# Edits to a minibinder against a Cupriavidus abasic site processing protein

The starting design was a helical minibinder of 93 residues, which lay with its second and third helices against the abasic site processing protein of Cupriavidus. All structures and binding outcomes described here were computed predictions, not measurements.

Target sequence: MCTNFAAVTGPVLRDVFGAEPPPGPWKPEIWPGDAAPIVRADARGRRQCLLATFGLVPRSRHVHGARDFETMNVRAEGVGDKRGSCSAWHRTQLCLVPAMAIYEPCYVAGQGWIRYRIWLPDEPALGIAGLWKQWPDGTYSFAMFTVSAPGHAVMKLMHAPGKEKRSVVMIPYLQWQAWLSCRDPELARSFMALYPAEKMMAVPAPLTPQPAEEAGAAGPGAPSR

Starting binder sequence: GIDRDELIEEIASNLSDFVDEKGDPDILDDPNSYNEIILVVDDAMEDFVEEKLSEEYGLPPEEFYELRMEEVAKFNWADHAEEIKKLVKERRQ

The predicted pose of the binder on its target:
């Protein structure tokens, strides 16, 4: 499950994604519940950028003590299978989540949990496949699609040994417009592919220690909220 | 407008289907499932409202996005949650 990523800057949104940045600010490192820019296409195929909160169910609707990272990802394999269970998918409310990198915990034998930074060194940024919703108060939220990655040379190394291995869907640059403009859910499934592992870079990126956050009960690399 | 009793029955029907999908008759009371329940409820509301508006005007659903959001905003799940959970139990007996 991906719950942490590096946001892009306004110039990257304009120059790489072809979308005017929304009014800021937003954090350079995004955690569940943080607002980040997402890119979608209007009915004429024009790219819009807007701020949306990371996690499909907004924090304002969470029960006290509920874990909000449970809605940061949507499994592509099951999305839309239950009638009426994912209306955003059926309405093709697709987006790109611009990112400089994603962060994933990696269990390193003898060292414990180490956060890894994962990115595409030959690309200016990642375009991660996402799903957005608008809520009655006018605010937006988003989640990232994931797919099974048991044999993916980079993503199989992330998270706990023996856990199901998954990857966000990094859309190739040349497919960004086709993804954003797709209005057929069955066709949208054709974008749900693993990015070639040989084109990815992954290096340790340990969390910066935070004052008085010594609880130790959190999972790998988890920030305090 | 939208008939509230019909909407409540539609939400109960979708939550009953959710219980079947999970195979857990107590899932609606599980705090760890709350976010999924909210998504199922929101989907049911949006789809029902969209269907009723499309039937009324005879136009494609995408023509009613703003009106759909206005109608959905009139319903607060928290005000009806216990009533709906009771209806789900009744439907499953």
């Amino acid at each position: 499950m991906c719950t942490n990523f590096a946001a892009v800057t306004g110039p990257v949104l304009r120059d790489v994604f072809g979308a005017e940045p929304p009014p800021g600010p937003w954090k350079p490192e995004i955690w569940p519940g943080d607002a980040a820019p997402i890119v979608r296409a209007d009915a004429r195929g024009r790219r819009q950028c807007l701020l949306a909160t990371f996690g499909l169910v907004p924090r304002s609707r969470h029960v006290h003590g509920a874990r909000d990272f449970e809605t940061m990802n949507v499994r592509a394999e099951g999305v839309g299978d239950k009638r009426g269970s994912c209306s955003a998918w059926h309405r093709t409310q697709l987006c790109l989540v611009p990112a400089m990198a994603i962060y994933e915990p990696c269990y390193v034998a003898g060292q414990g949990w180490i956060r890894y930074r994962i990115w595409l060194p030959d690309e200016p940024a990642l375009g991660i496949a996402g799903l957005w919703k608008q809520w009655p108060d006018g605010t937006y939220s988003f989640a990232m699609f994931t797919v099974s990655a048991p044999g993916h040379a980079v993503m199989k190394l992330m998270h706990a040994p023996g856990k199901e291995k998954r990857s966000v869907v990094m859309i190739p640059y040349l497919q960004w417009q086709a993804w954003l403009s797709c209005r057929d859910p069955e066709l949208a499934r054709s974008f749900m592919a693993l990015y070639p592992a040989e084109k990815m870079m992954a290096v340790p990126a340990p969390l910066t220690p935070q004052p008085a956050e010594e609880a130790g009960a959190a999972g790998p690399g988890a920030p305090s909220r | 407008g939208i008939d509230r009793d019909e909407l409540i029955e539609e939400i109960a029907s979708n939550l009953s289907d959710f219980v079947d999908e999970k195979g857990d008759p107590d899932i609606l009371d599980d705090p760890n499932s709350y976010n999924e329940i909210i998504l199922v409820v929101d989907d049911a509301m949006e789809d029902f409202v969209e269907e009723k508006l499309s039937e009324e005007y005879g136009l494609p659903p995408e023509e009613f996005y703003e009106l759909r959001m206005e109608e959905v905003a009139k319903f607060n799940w928290a005000d009806h949650a216990e009533e709906i959970k009771k209806l789900v139990k009744e439907r499953r007996q």

Helix 2 supplied most of the interface. Binder Y34, N35, I38 and L39 covered a largely nonpolar surface formed by target L56, V57, V63, K133 and W135. Further along, binder D42, D43, E46, D47 and E50 formed salt bridges with target K133 and R91. From helix 3, binder Y65 hydrogen-bonded to target Q134, while binder M69 and A73 rested against target P136.

## A78->E

The modeled complex suggested that A78->E tightened binding relative to the starting design. Neither alanine nor glutamate at this helix 4 position made a lasting target contact. Binder I38 gained a contact with target R61, but the contacts did not reveal how the edit helped. This variant became the working design.

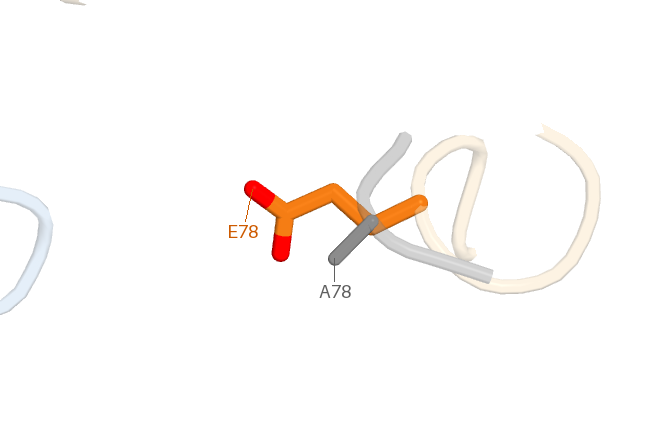
A78->E, with the old side chain in gray and the new one in orange; target residues, blue in the close-ups, are here too distant to be drawn. Here and below, any dashes link polar atoms that lie close in one sampled model; the text counts only contacts that most of the models share.

## D43->S

Against the target, the D43->S form was predicted to perform worse than the working design and was set aside. In helix 2, the aspartate had contacted target G84 and S87, hydrogen-bonded to the S87 backbone and formed a salt bridge with target K133. Serine only grazed this region, probably lacking both the reach and the charge to link the loop and the lysine.

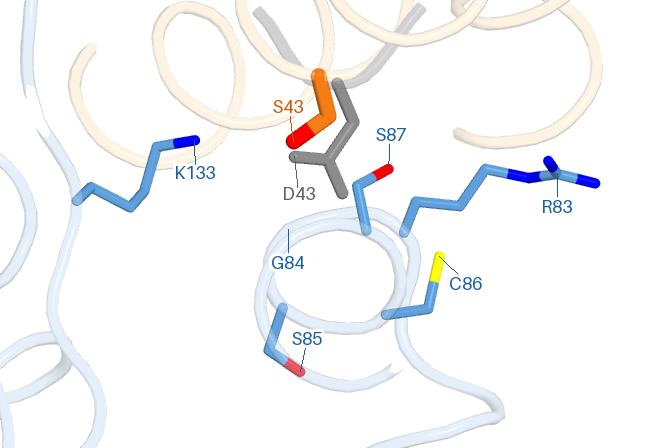
D43->S beside target R83 through S87 and K133.

## P31->Y

The predicted grip of the P31->Y variant neither tightened nor loosened. Proline at this helix 2 position had no persistent target contact, whereas tyrosine lay against target H64. The added contact apparently contributed little, and the working design kept proline.

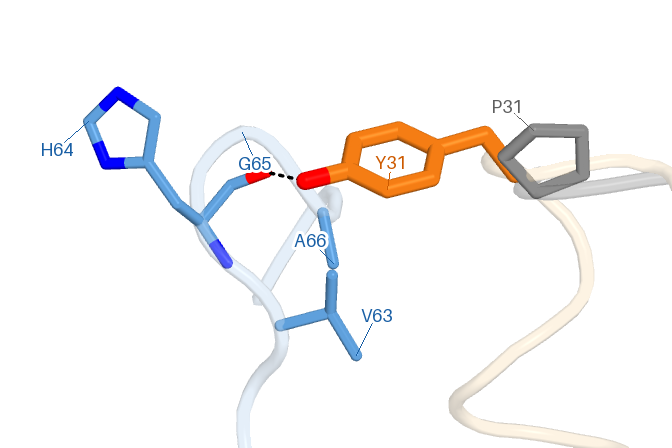
P31->Y with target V63, H64, G65 and A66.

## R4->E

Were R4->E adopted, the target was expected to be held about as tightly as before. Neither side chain at this helix 1 position engaged the target, which plausibly explained why reversing the charge mattered so little. Arginine was retained.

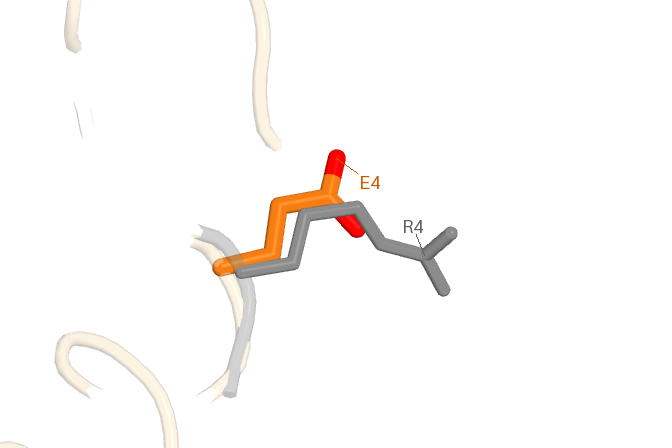
R4->E, with no target residue near enough to be drawn.

## L39->F

Modeling suggested that L39->F greatly loosened binding compared with the working design. Leucine, in the middle of helix 2, had nestled among target L56, V57, G84, K133 and W135. Phenylalanine met only target V57 and F69, and the binder shifted, losing the bonds from its N14 and D17 to target R83. The ring was probably too bulky for the site, and the edit was dropped.

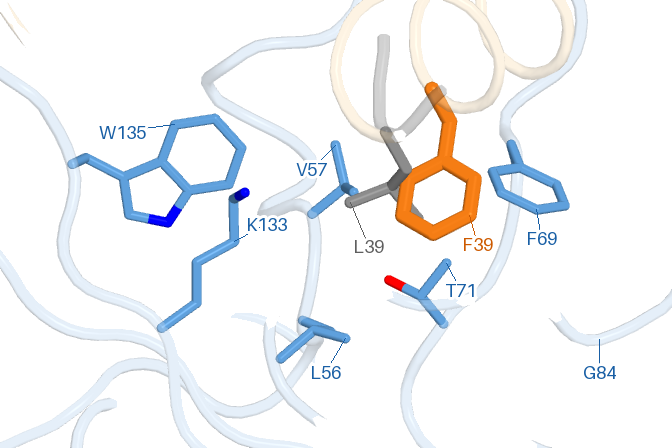
L39->F among target L56, V57, F69, T71, G84, K133 and W135.

## E50->K

The E50->K form was predicted to perform far worse than the working design and was discarded. The helix 2 glutamate had formed a salt bridge with target R91. With lysine, the binder could not be placed reliably, so no new contacts could be read. Loss of the charge pairing was a likely cause.

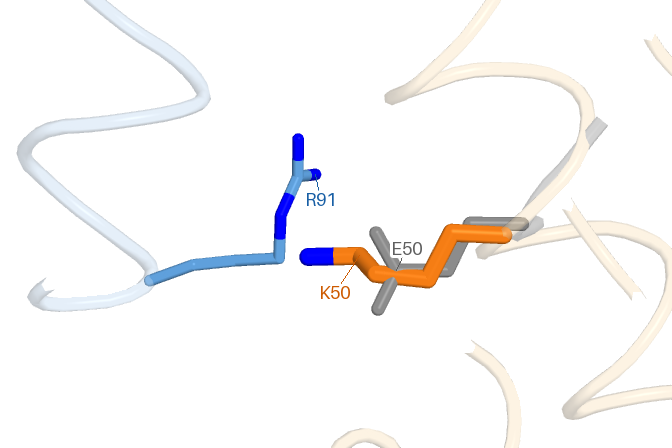
E50->K beside target R91.

## E21->F

The computed grip of the E21->F variant loosened, and the edit was not kept. The helix 1 glutamate had only brushed target D81 and R83. Phenylalanine settled against R83, but binder N14 and D17 lost their hydrogen bond and salt bridge to that arginine, and binder L39 lost contact with target L56. The ring may have displaced more useful polar interactions.

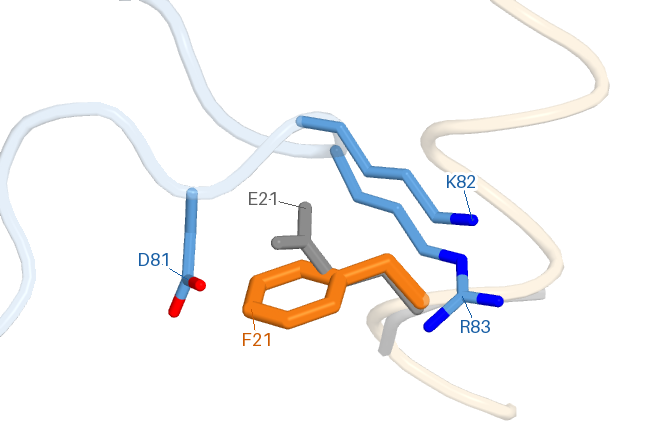
E21->F with target D81, K82 and R83.

## A73->G

With A73->G adopted, the target was expected to be held more tightly. Alanine in helix 3 had rested on target P136, which glycine scarcely reached. Meanwhile, binder D43 exchanged its hydrogen bond to the backbone of target S87 for bonds to the backbones of G84 and S85. Removing the methyl group may have let the helices settle differently. The edit joined A78->E in the working design.

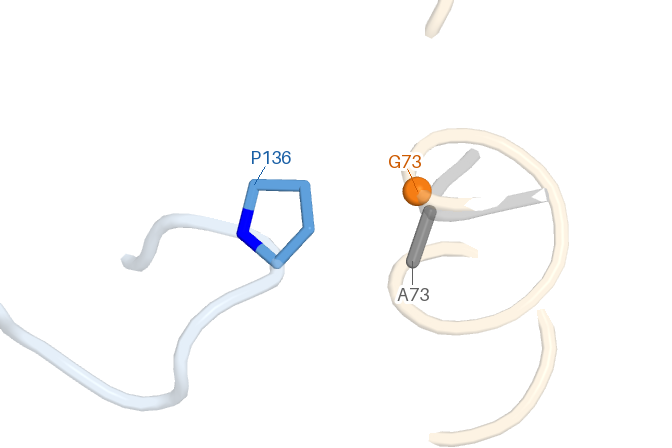
A73->G beside target P136.

## N32->D

The modeled complex suggested that N32->D left binding essentially unchanged. Asparagine in helix 2 had touched target R67, while aspartate held no steady contact, despite a charge that might have attracted the arginine. That contact appeared dispensable, and the working design stayed as it was.

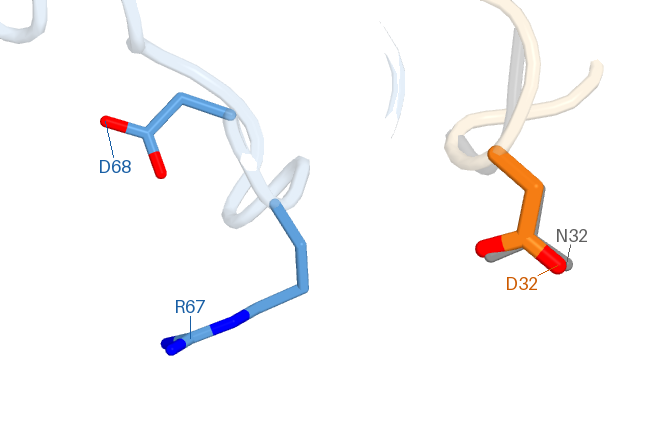
N32->D with target R67 and D68.

## L39->F in the A78->E + A73->G background

In this background, the L39->F form was predicted to perform far worse than the working design. Leucine had again sat among target L56, V57, G84, K133 and W135, but this time phenylalanine yielded no dependable binding arrangement. This supported the inference that the site could not accommodate the ring, and leucine remained.

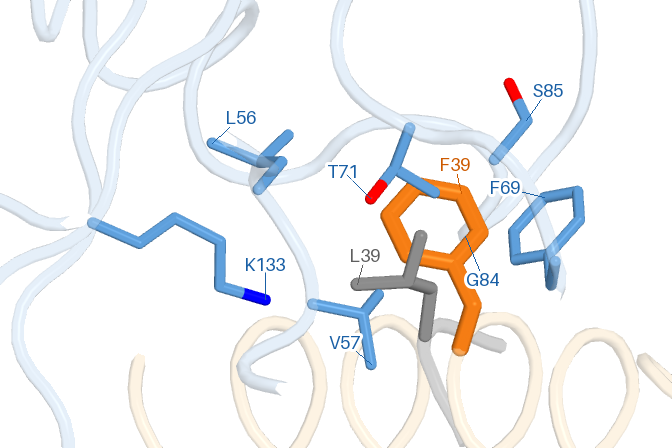
L39->F among target L56, V57, F69, T71, G84, S85 and K133.

## E46->D

The modeled grip of the E46->D variant weakened. Glutamate in helix 2 had formed salt bridges with both target R91 and K133, whereas aspartate offered only a hydrogen bond from its own backbone to R91. Binder R68 also stopped resting against target R91. Because the charge was conserved, the shorter reach was the likely fault. Glutamate was kept.

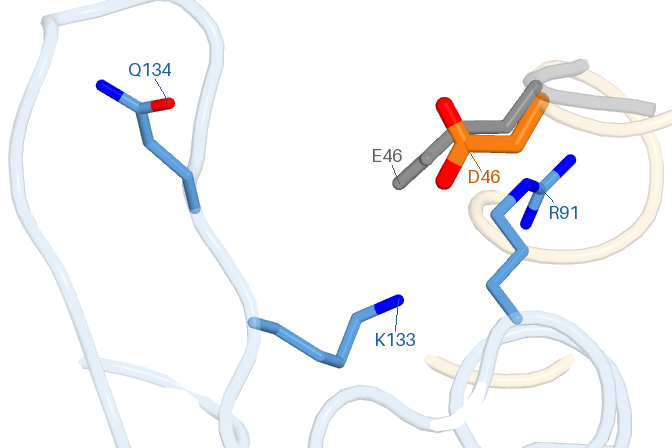
E46->D with target R91, K133 and Q134.

## Y65->R

With Y65->R in place, the target was predicted to be held more tightly. Like tyrosine, arginine at this helix 3 position lay against target W132 and hydrogen-bonded to target Q134. Binder E66 also gained a hydrogen bond to Q134, which may have outweighed the new positive charge near target R40. The edit was carried forward.

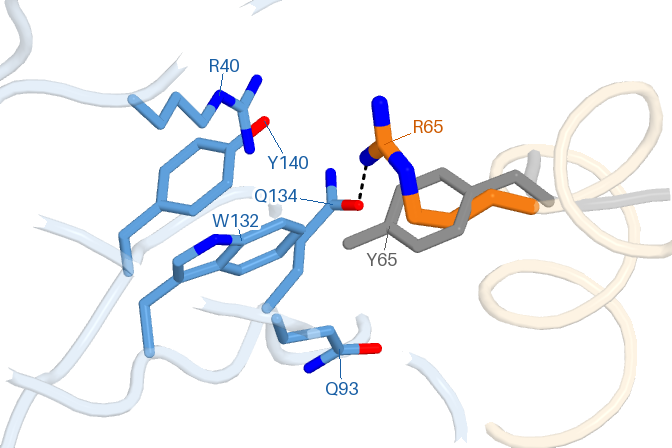
Y65->R with target R40, Q93, W132, Q134 and Y140.

## E50->R

The model indicated that E50->R loosened binding sharply, and the edit was rejected. Arginine still touched target R91, but set a like charge where the salt bridge had been. Binder R68 lost its contact with R91, and binder R65 its hydrogen bond to target Q134. As with lysine, the missing acid seemed the likeliest cause.

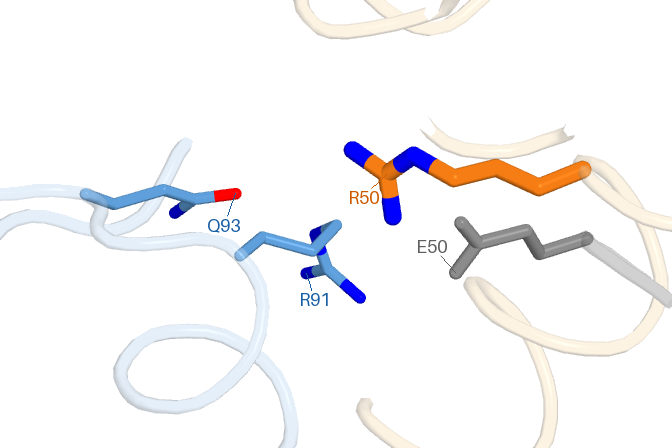
E50->R with target R91 and Q93.

## D47->F

Against the target, the D47->F form was computed to fare worse than the working design. The helix 2 aspartate had hydrogen-bonded to target S87 and paired with target R91. Phenylalanine instead lay across target C86, S87 and H90, while binder D43 lost its salt bridge to target K133. The new packing apparently did not repay the lost charge pairs, so aspartate stayed.

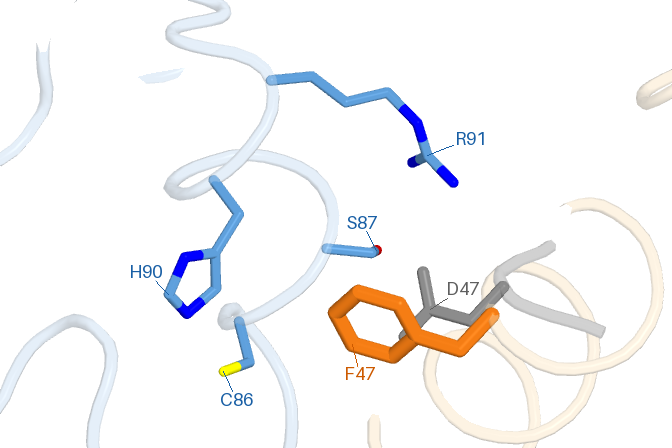
D47->F with target C86, S87, H90 and R91.

## L39->K

The predicted grip of the L39->K variant loosened greatly, and the edit was discarded. Leucine had been enclosed by target L56, V57, T71, G84, K133 and W135, whereas the lysine variant had no trustworthy placement. A positive charge was probably ill suited to a mostly nonpolar site bordered by another lysine.

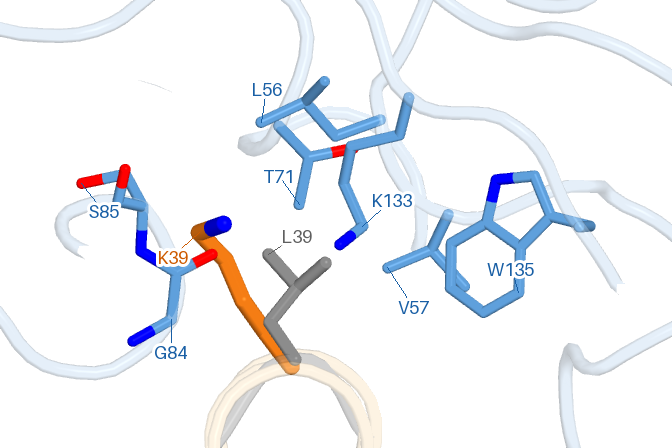
L39->K, laid onto the earlier design's pose, among target L56, V57, T71, G84, S85, K133 and W135.

## E50->W

Were E50->W adopted, the target was expected to be held far more weakly. Tryptophan gave up the salt bridge and hardly reached target R91, and binder E66 lost its hydrogen bond to target Q134. Since a neutral replacement also fared badly, repulsion alone seemed insufficient to explain the results at this position; all three substitutions removed the acid. Glutamate remained.

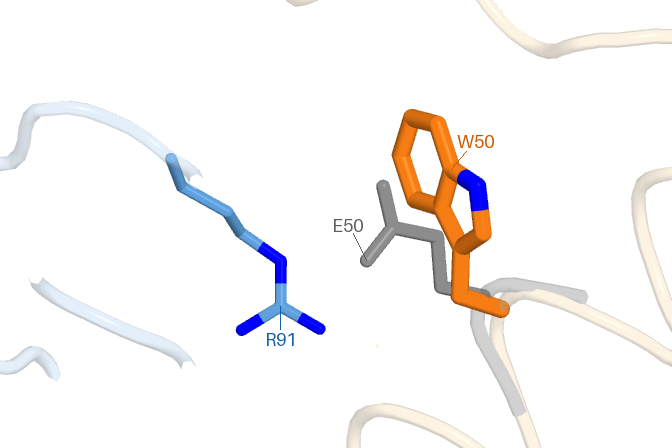
E50->W beside target R91.

## Y34->A

The modeled complex suggested that Y34->A did not appreciably change binding. Both tyrosine and alanine at this helix 2 position contacted target V63, implying that the ring added little. The edit was not carried forward.

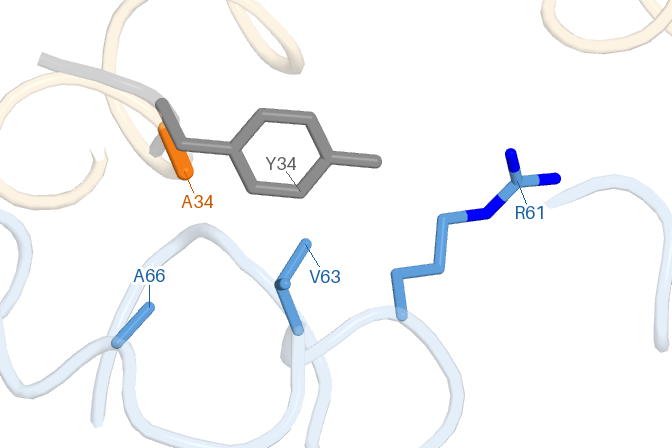
Y34->A with target R61, V63 and A66.

## A78->E + A73->G + Y65->R

The best design overall carried A78->E + A73->G + Y65->R. It was predicted to bind far better than the starting design, and its interface was modeled with confidence.

Final binder sequence: GIDRDELIEEIASNLSDFVDEKGDPDILDDPNSYNEIILVVDDAMEDFVEEKLSEEYGLPPEEFRELRMEEVGKFNWEDHAEEIKKLVKERRQ

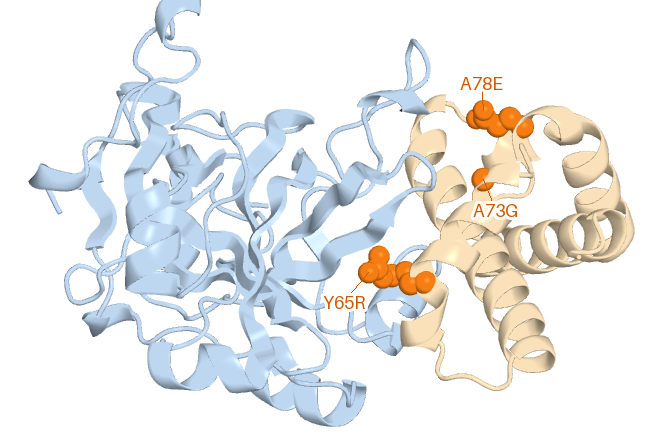
The final complex, with the target in pale blue, the binder in pale orange and the side chains that differ from the start as orange spheres.

For this target, the predictions favored a helix 2 that combined a well-fitted nonpolar anchor with an acidic face. At binder position 39, leucine suited the site around target L56, V57 and W135 far better than an aromatic or positive residue. Binder D43, E46, D47 and E50 were best left acidic to meet target K133 and R91, with the full length of glutamate at position 46 and particular sensitivity at position 50.

Around this core, the predictions favored arginine at binder position 65 beside target W132 and Q134, glycine at 73 opposite target P136 and, for unclear reasons, glutamate at 78. Binder positions 4, 31, 32 and 34 tolerated the substitutions tried. The predictions argued against shortening, neutralizing or reversing the key acids, and against trading polar interactions with target R83 or R91 for aromatic contact.